Substitutions in a minibinder against a bacterial BrnT family toxin

The target was a bacterial toxin of the BrnT family.

Target sequence: MWLDLSQSEGFEWDEGNQAKSLEKHGITQLETEESFFNFYIVFPDQRHSQTEKRFGMYGQTQAGKLLFVAFTIRTRRIRIISARPANKKERKTYEETYKKAA

Starting binder: SRREEIDKELREIQRAVREAIEAIIEEIRKNAGDDEDGWYSKVPEDANGNQIKVAVFYNGKSSDDDIEDRITEIVVQITRR

Predicted structure:
């Protein structure tokens, strides 16, 4: 699971996911991708369908906006399911985890 | 292209992350006491000289057999320099 995530080589975008987060939450593909290149916290997410394992992540865009990103790994690529701004509670948890992991 | 540059940068970071996770799992296997929980970390460098801090939270109280399955979250901090 974790080693599968760390073996990812790129992002997968197609018609099924490419406009979803922009239309629903105003979060662009670029902003979503940026969140993987700064400080992020990633964990398993098993609330959804059992056909694919999912991850949840909190990460920051280049501009410092904190996102919650749901994604899966397909064929060694990160496939984004959704990305949205984090709420106040999630931001507090993010900041607390940063301190503990330091 | 922009896409290719993003994917290339991701691959370099993920290689460093993978190496860190493998090293952390081995450290846990050798050193973790029964029922201990805690953070384990490594700070490899990627091919571009970025520091990639990788920290995992290990749940020693888990009943899972594999150490990887006892990891409940991973934190990655990329410091460019």
């Amino acid at each position: 699971m974790w080693l599968d995530l760390s073996q990812s080589e790129g992002f997968e975008w197609d018609e099924g996911n490419q406009a979803k987060s922009l239309e629903k939450h105003g979060i662009t593909q670029l902003e979503t991708e940026e969140s993987f290149f700064n400080f992020y916290i990633v964990f398993p997410d098993q609330r959804h369908s059992q056909t694919e394992k999912r991850f949840g992540m909190y990460g920051q865009t280049q501009a410092g906006k904190l996102l919650f990103v749901a994604f899966t790994i397909r064929t060694r690529r990160i496939r984004i399911i959704s990305a949205r701004p984090a709420n106040k509670k999630e931001r507090k948890t993010y900041e607390e985890t940063y301190k503990k992991a330091a | 292209s922009r896409r290719e540059e993003i994917d290339k940068e991701l691959r370099e970071i993920q290689r460093a992350v993978r190496e860190a996770i493998e090293a952390i799992i081995e450290e846990i296997r050798k050193n973790a006491g029964d029922d201990e929980d805690g953070w384990y970390s490594k700070v490899p460098e990627d091919a571009n000289g970025n520091q990639i801090k990788v920290a995992v939270f290990y749940n020693g109280k888990s009943s899972d057999d594999d150490i990887e399955d006892r990891i409940t979250e991973i934190v990655v901090q990329i410091t460019r320099r």

All structures and all effects on binding described here were computed, not measured.

1. For binding to the target, I71R was predicted to be detrimental relative to the parent, meaning the best design so far. Ile71, in a binder loop, had packed against target Trp2 and made a backbone hydrogen bond to it. Arginine held no steady contact, and nearby binder Glu68 lost hydrogen bonds to target Trp2 and Leu3. The long, charged side chain may have unsettled the loop.

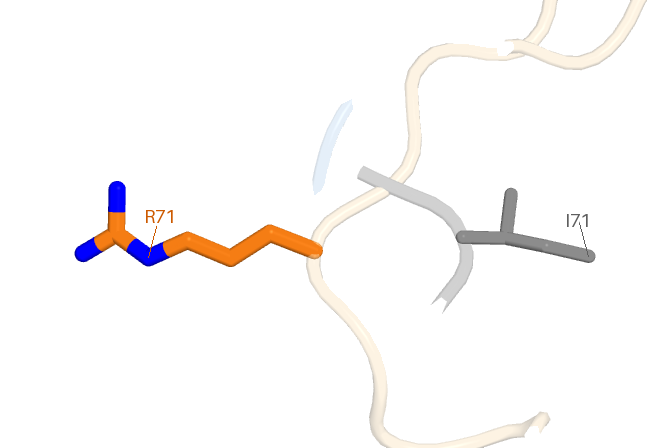
I71R, with the old binder laid onto the new pose, the old side chain gray and the new one orange; target residues, blue in these close-ups, are too distant to be drawn. Each close-up shows one of several predicted models, with close polar atoms joined by dashes; the description keeps to bonds found in a majority of the models.

2. Mutant V76M showed a predicted loss of affinity. Val76, in the binder's third strand, had paired backbone to backbone with target Tyr40 and packed against it. Methionine paired with target Phe39 instead and lay against Phe37 and Phe39. This suggests that the longer side chain shifted the strand pairing unfavorably.

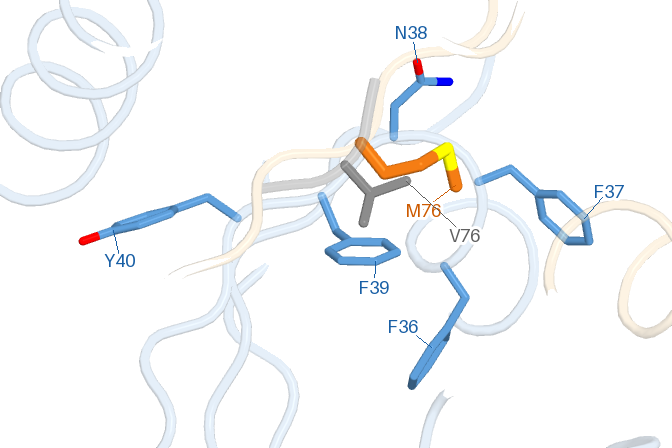
V76M with target Phe37, Asn38, Phe39 and Tyr40.

3. The E68T+E73I+Q77P mutant was predicted to bind far more weakly than the parent. In the binder loop, Thr68 still touched target Trp2 but lacked the glutamate's hydrogen bonds to the backbone of Met1, Trp2 and Leu3. In the third strand, Ile73 gained contacts with target Trp2 and Val42, while Pro77 left Phe39 for Phe37 and Asn38. Proline generally suits strands poorly, but no single substitution could be blamed.

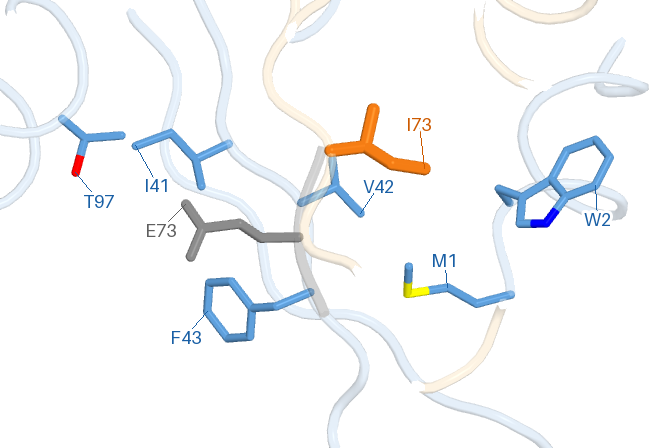
E73I with target Met1, Trp2, Ile41, Val42 and Phe43.

4. L10M+R11L+V17A, all in the first helix, was predicted to be strongly detrimental. Met10 kept the leucine's contacts with target Phe11 and Phe37 but exchanged Gly10 and Ile78 for Phe36. Leu11 lay against target Glu9 without the arginine's complementary charge, and Ala17 made no steady contact. Binder Ile6 and Asp7 also let go of target Phe11, so together the substitutions may have unseated the start of the helix.

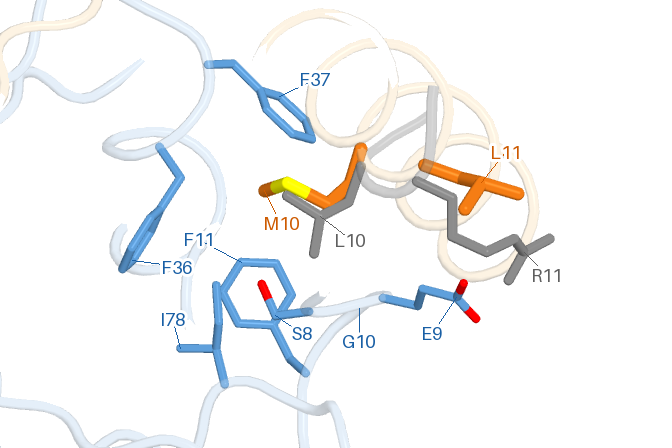
L10M and R11L with target Glu9, Gly10, Phe11, Phe36 and Phe37.

5. Mutant V76L gave a large drop in predicted affinity. Leucine kept both the backbone pairing and the packing with target Tyr40, so its own contacts did not explain the drop. Farther away, binder Ile6 and Asp7 lost target Phe11, and binder Leu10 lost target Gly10. Taken with V76M, this suggests that position 76 favors a compact, beta-branched side chain.

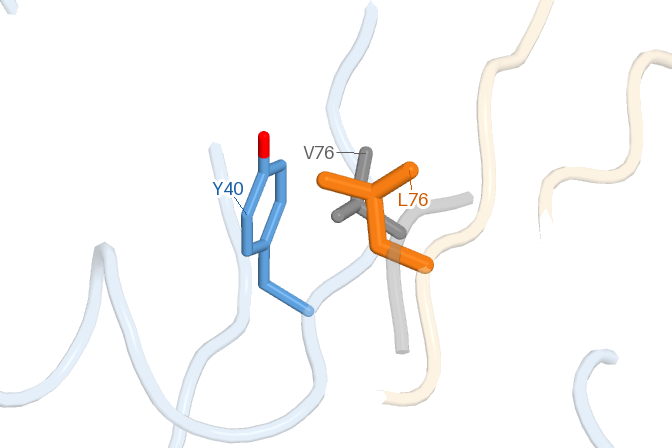
V76L beside target Tyr40.

6. The D7H+Q77W+I78F mutant was a weaker binder than the parent in the prediction. In the helix, His7 preserved the aspartate's contacts with target Gly10 and Phe11. In the third strand, Trp77 reached beyond target Phe39 to Tyr98 and Ala102, while Phe78 gained Tyr40 but lost the backbone pairing with Asn38. Binder Lys53 also lost its hydrogen bond to target Ala102. The extra aromatic packing apparently did not offset these losses.

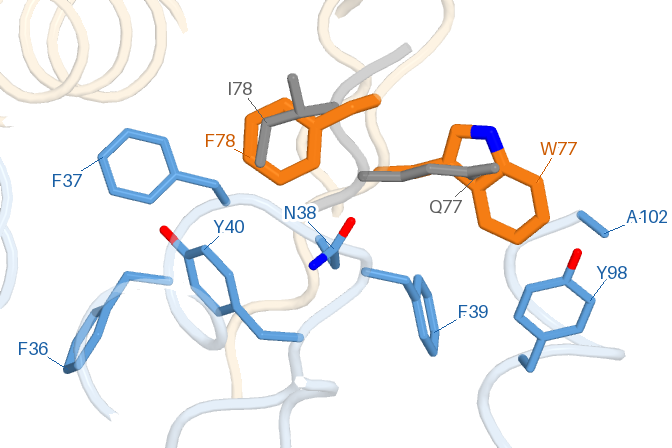
Q77W and I78F with target Phe37, Asn38, Phe39, Tyr40, Tyr98 and Ala102.

7. For binding, R18Q+V76L+Q77P was predicted to be highly detrimental. In the helix, Gln18 kept the arginine's contact with target Ser6 and added a hydrogen bond to the Leu5 backbone. Leu76 stayed paired with target Tyr40, and Pro77 touched Phe39 and Tyr98. Binder Ile6 and Asp7 lost target Phe11, just as with V76L alone. That substitution could have accounted for the result, leaving the effects of the other two unknown.

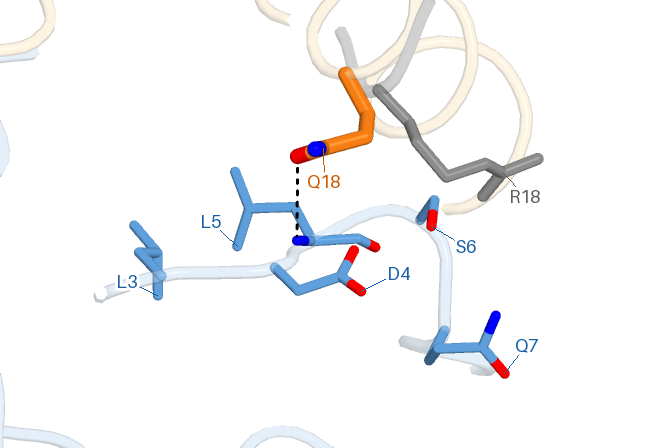
R18Q with target Leu3, Asp4, Leu5, Ser6 and Gln7.

8. Mutant I74P lost predicted affinity. Ile74, in the third strand, had packed against target Trp2 and Val42 and paired with the Val42 backbone. Proline retained only the Trp2 contact. It has no backbone amide hydrogen to donate, which probably explains the broken pairing.

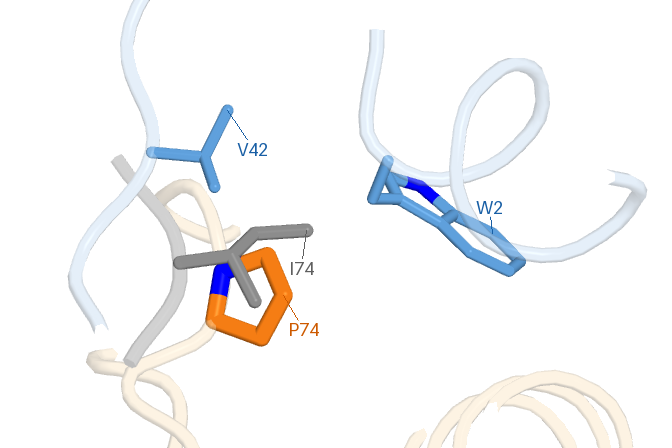
I74P with target Trp2 and Val42.

9. The I74A mutant was no different from the parent in predicted binding. Alanine gave up the packing against target Val42, but it still touched Trp2 and, unlike proline, kept the backbone hydrogen bond to Val42. A large side chain therefore seemed dispensable here.

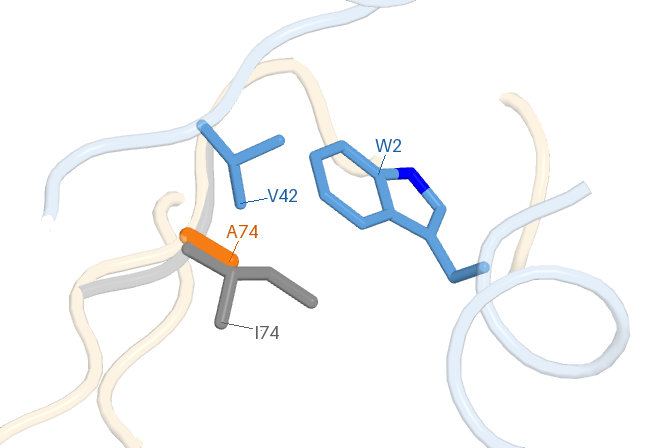
I74A with target Trp2 and Val42.

10. E22D+K42L+V75A was predicted to be beneficial, and this mutant became the parent. In the helix, Glu22 had only grazed target Leu3, and aspartate made no steady contact. Position 42, in the first strand, made none as either lysine or leucine. In the third strand, Ala75 kept target Phe39 but gave up the valine's contacts with Ile41 and Ala101. The contacts did not explain the gain, and no substitution could be credited individually.

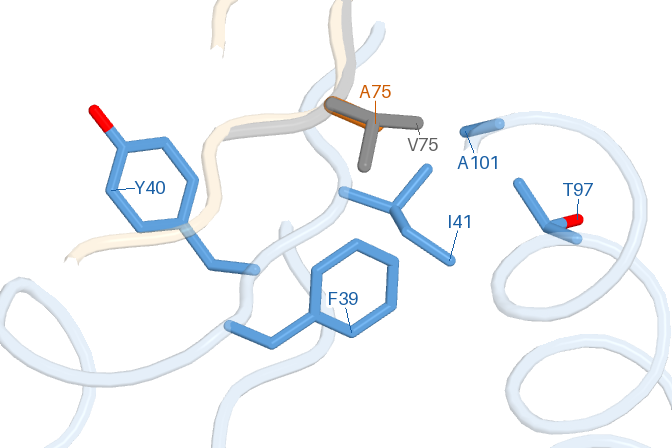
V75A with target Phe39, Tyr40, Ile41, Thr97 and Ala101.

11. Mutant E73I matched the new parent in predicted affinity. Glu73, in the third strand, had only brushed the target around Trp2, Ile41 and Val42, and isoleucine did much the same. Such a marginal contact seemed indifferent to charge. This also hinted that E73I had not driven the loss in mutant 3, although the parent differed.

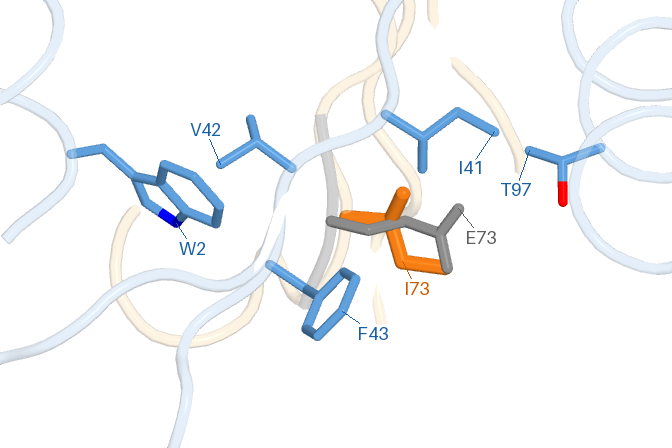
E73I with target Trp2, Ile41, Val42, Phe43 and Thr97.

12. The I74K mutant was predicted to bind more weakly than the parent. Lysine kept the backbone pairing with target Val42 and packed against that residue, but lost Trp2. Binder Gln14 also exchanged its hydrogen bonds to target Leu5 and Ser8 for one to Tyr40. Pairing alone was apparently not enough: this nonpolar site had accepted alanine, but seemed ill suited to a charge.

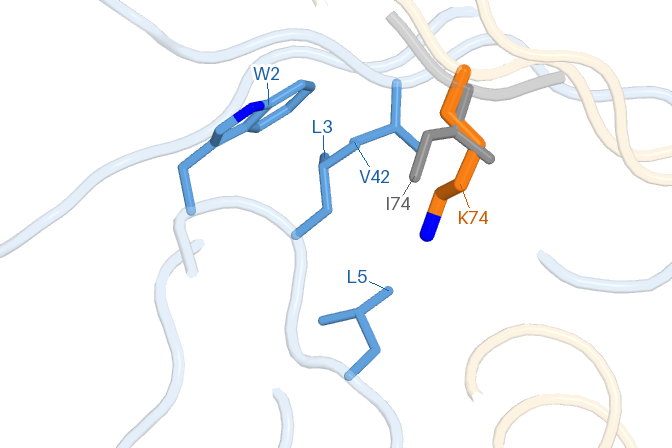
I74K with target Trp2, Leu3, Leu5 and Val42.

13. For binding to the target, I71F was predicted to be neutral. Phenylalanine lost the isoleucine's packing against target Trp2 but kept the backbone hydrogen bond to it. Arginine had lost both, which suggests that this loop position mattered more for holding its backbone in place than for side-chain packing.

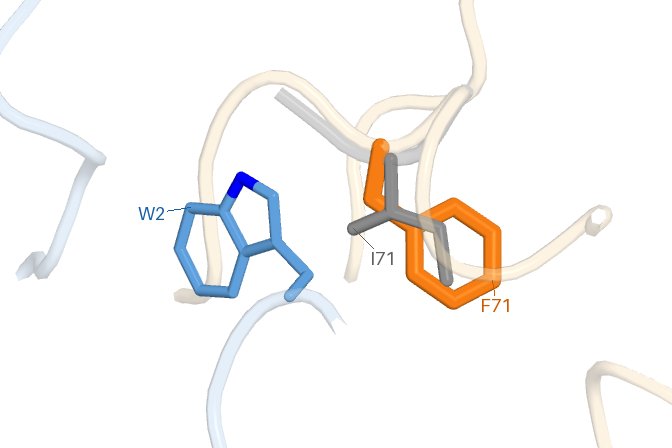
I71F beside target Trp2.

14. Mutant E9V+R11I+V76D suffered a large predicted loss of affinity. In the parent's helix, Glu9 had rested on target Phe37 and Arg11 on target Glu9, while binder Val76 had paired with target Tyr40. The mutant could not be placed reliably on the target, so its contacts were unknown. Aspartate, charged and poor at forming strands, was a plausible cause at the sensitive position 76, but it was not tested alone.

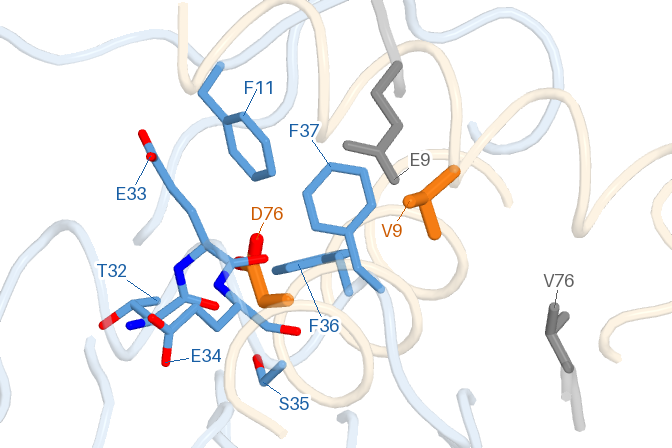
E9V and V76D, laid onto the earlier design's pose, with target Phe11, Glu33, Phe36 and Phe37.

15. The R18K mutant was predicted to bind about as well as the parent. In this parent, Arg18 of the helix lay against target Leu3, whereas lysine lay against Ser6 and Gln7. One long, positive side chain replaced another without making a hydrogen bond to the target, which may be why little changed.

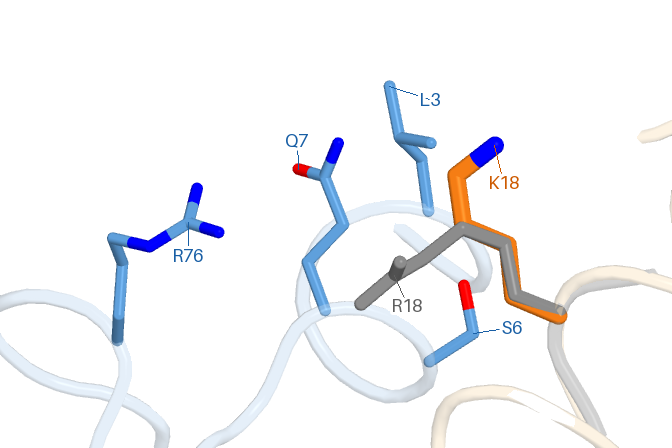
R18K with target Leu3, Ser6, Gln7 and Arg76.

16. V17I was neutral for predicted binding. Val17, in the helix, had been at the fringe of target Ser6, and isoleucine only skimmed Tyr40. Binder Arg80 lost a hydrogen bond to the backbone of target Phe37 at no evident cost. The added methylene apparently found little to pack against.

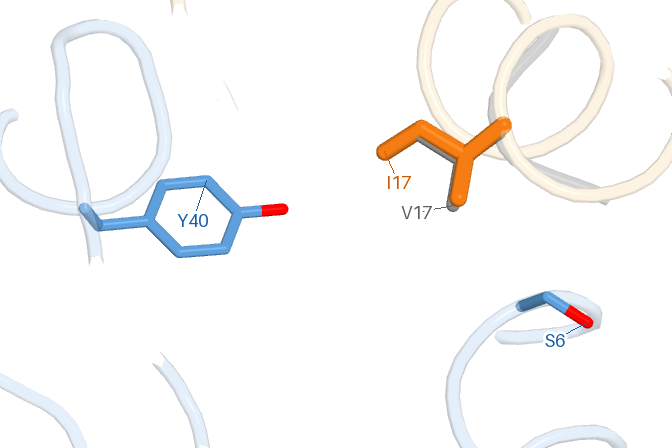
V17I with target Ser6 and Tyr40.

17. Mutant E9M left predicted affinity about level. Methionine packed against target Phe37, as the glutamate had from the same place in the helix. The ring probably needed only the aliphatic stretch that both side chains offer, and not the charge.

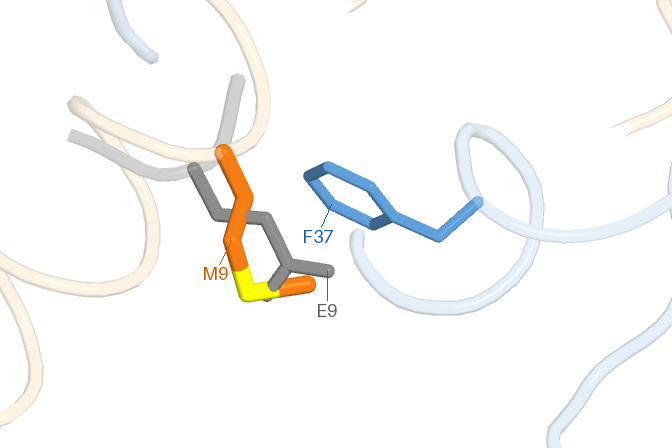
E9M beside target Phe37.

18. The R18Q mutant was predicted to be a stronger binder than the parent, and it was carried forward. Where arginine had rested on target Leu3, glutamine hydrogen-bonded to the backbone of Leu5 and packed against Leu5 and Ser6. Binder Gln14 gave up its own hydrogen bond to that backbone, but it and binder Val17 now packed against target Leu5. A shorter, neutral amide seemed to fit this segment better than arginine or lysine, perhaps also by removing positive charge near target Arg76. In mutant 7, V76L may have masked this benefit.

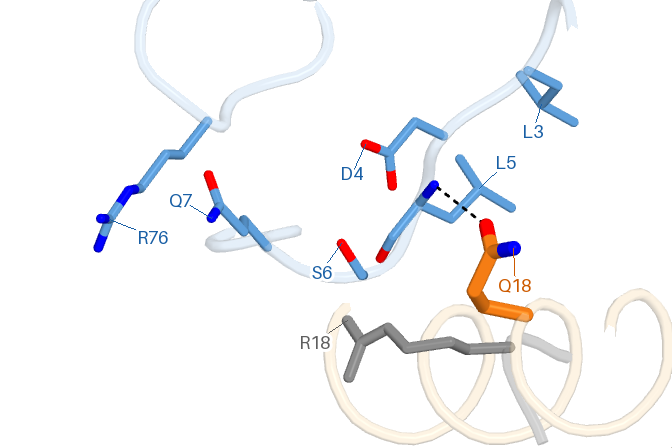
R18Q with target Leu3, Asp4, Leu5, Ser6, Gln7 and Arg76.

The best design overall carried R18Q+E22D+K42L+V75A. It was predicted to bind far better than the starting binder, and its interface was modelled with confidence.

Final binder: SRREEIDKELREIQRAVQEAIDAIIEEIRKNAGDDEDGWYSLVPEDANGNQIKVAVFYNGKSSDDDIEDRITEIAVQITRR

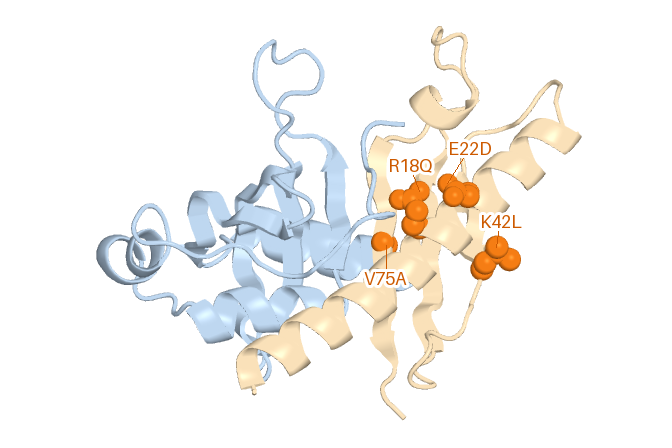
The whole final complex, with the target pale blue, the binder pale orange and the side chains that differ from the start as orange spheres.

For this target, the predictions favored a binder strand paired with the target's backbone, with position 74 opposite Val42 and position 76 opposite Tyr40. Valine was preferred at binder position 76 over leucine or methionine. Position 74 accepted isoleucine or alanine, but not proline or lysine, and alanine sufficed at 75. In the preceding loop, position 71 favored a hydrophobic residue that preserved the backbone hydrogen bond to target Trp2.

The binder's helix supplied the other main surface. Its Ile6, Leu10 and Ile13 covered the aromatic patch of target Phe11 and Phe37, while its Arg3 and Asp7 formed salt bridges with target Glu33 and Arg77. These roles came from the modelled complex and were not tested singly. Farther along, the predictions favored glutamine at binder position 18, working beside Gln14 to engage target Leu5, Ser6 and Ser8. Binder positions 9, 17 and 73 tolerated the hydrophobic replacements tried, without gain.

The changes to avoid, by these predictions, were proline in the pairing strand, a larger side chain at binder position 76, positive charge at 71 or 74, and substitutions that drew the helix away from target Phe11.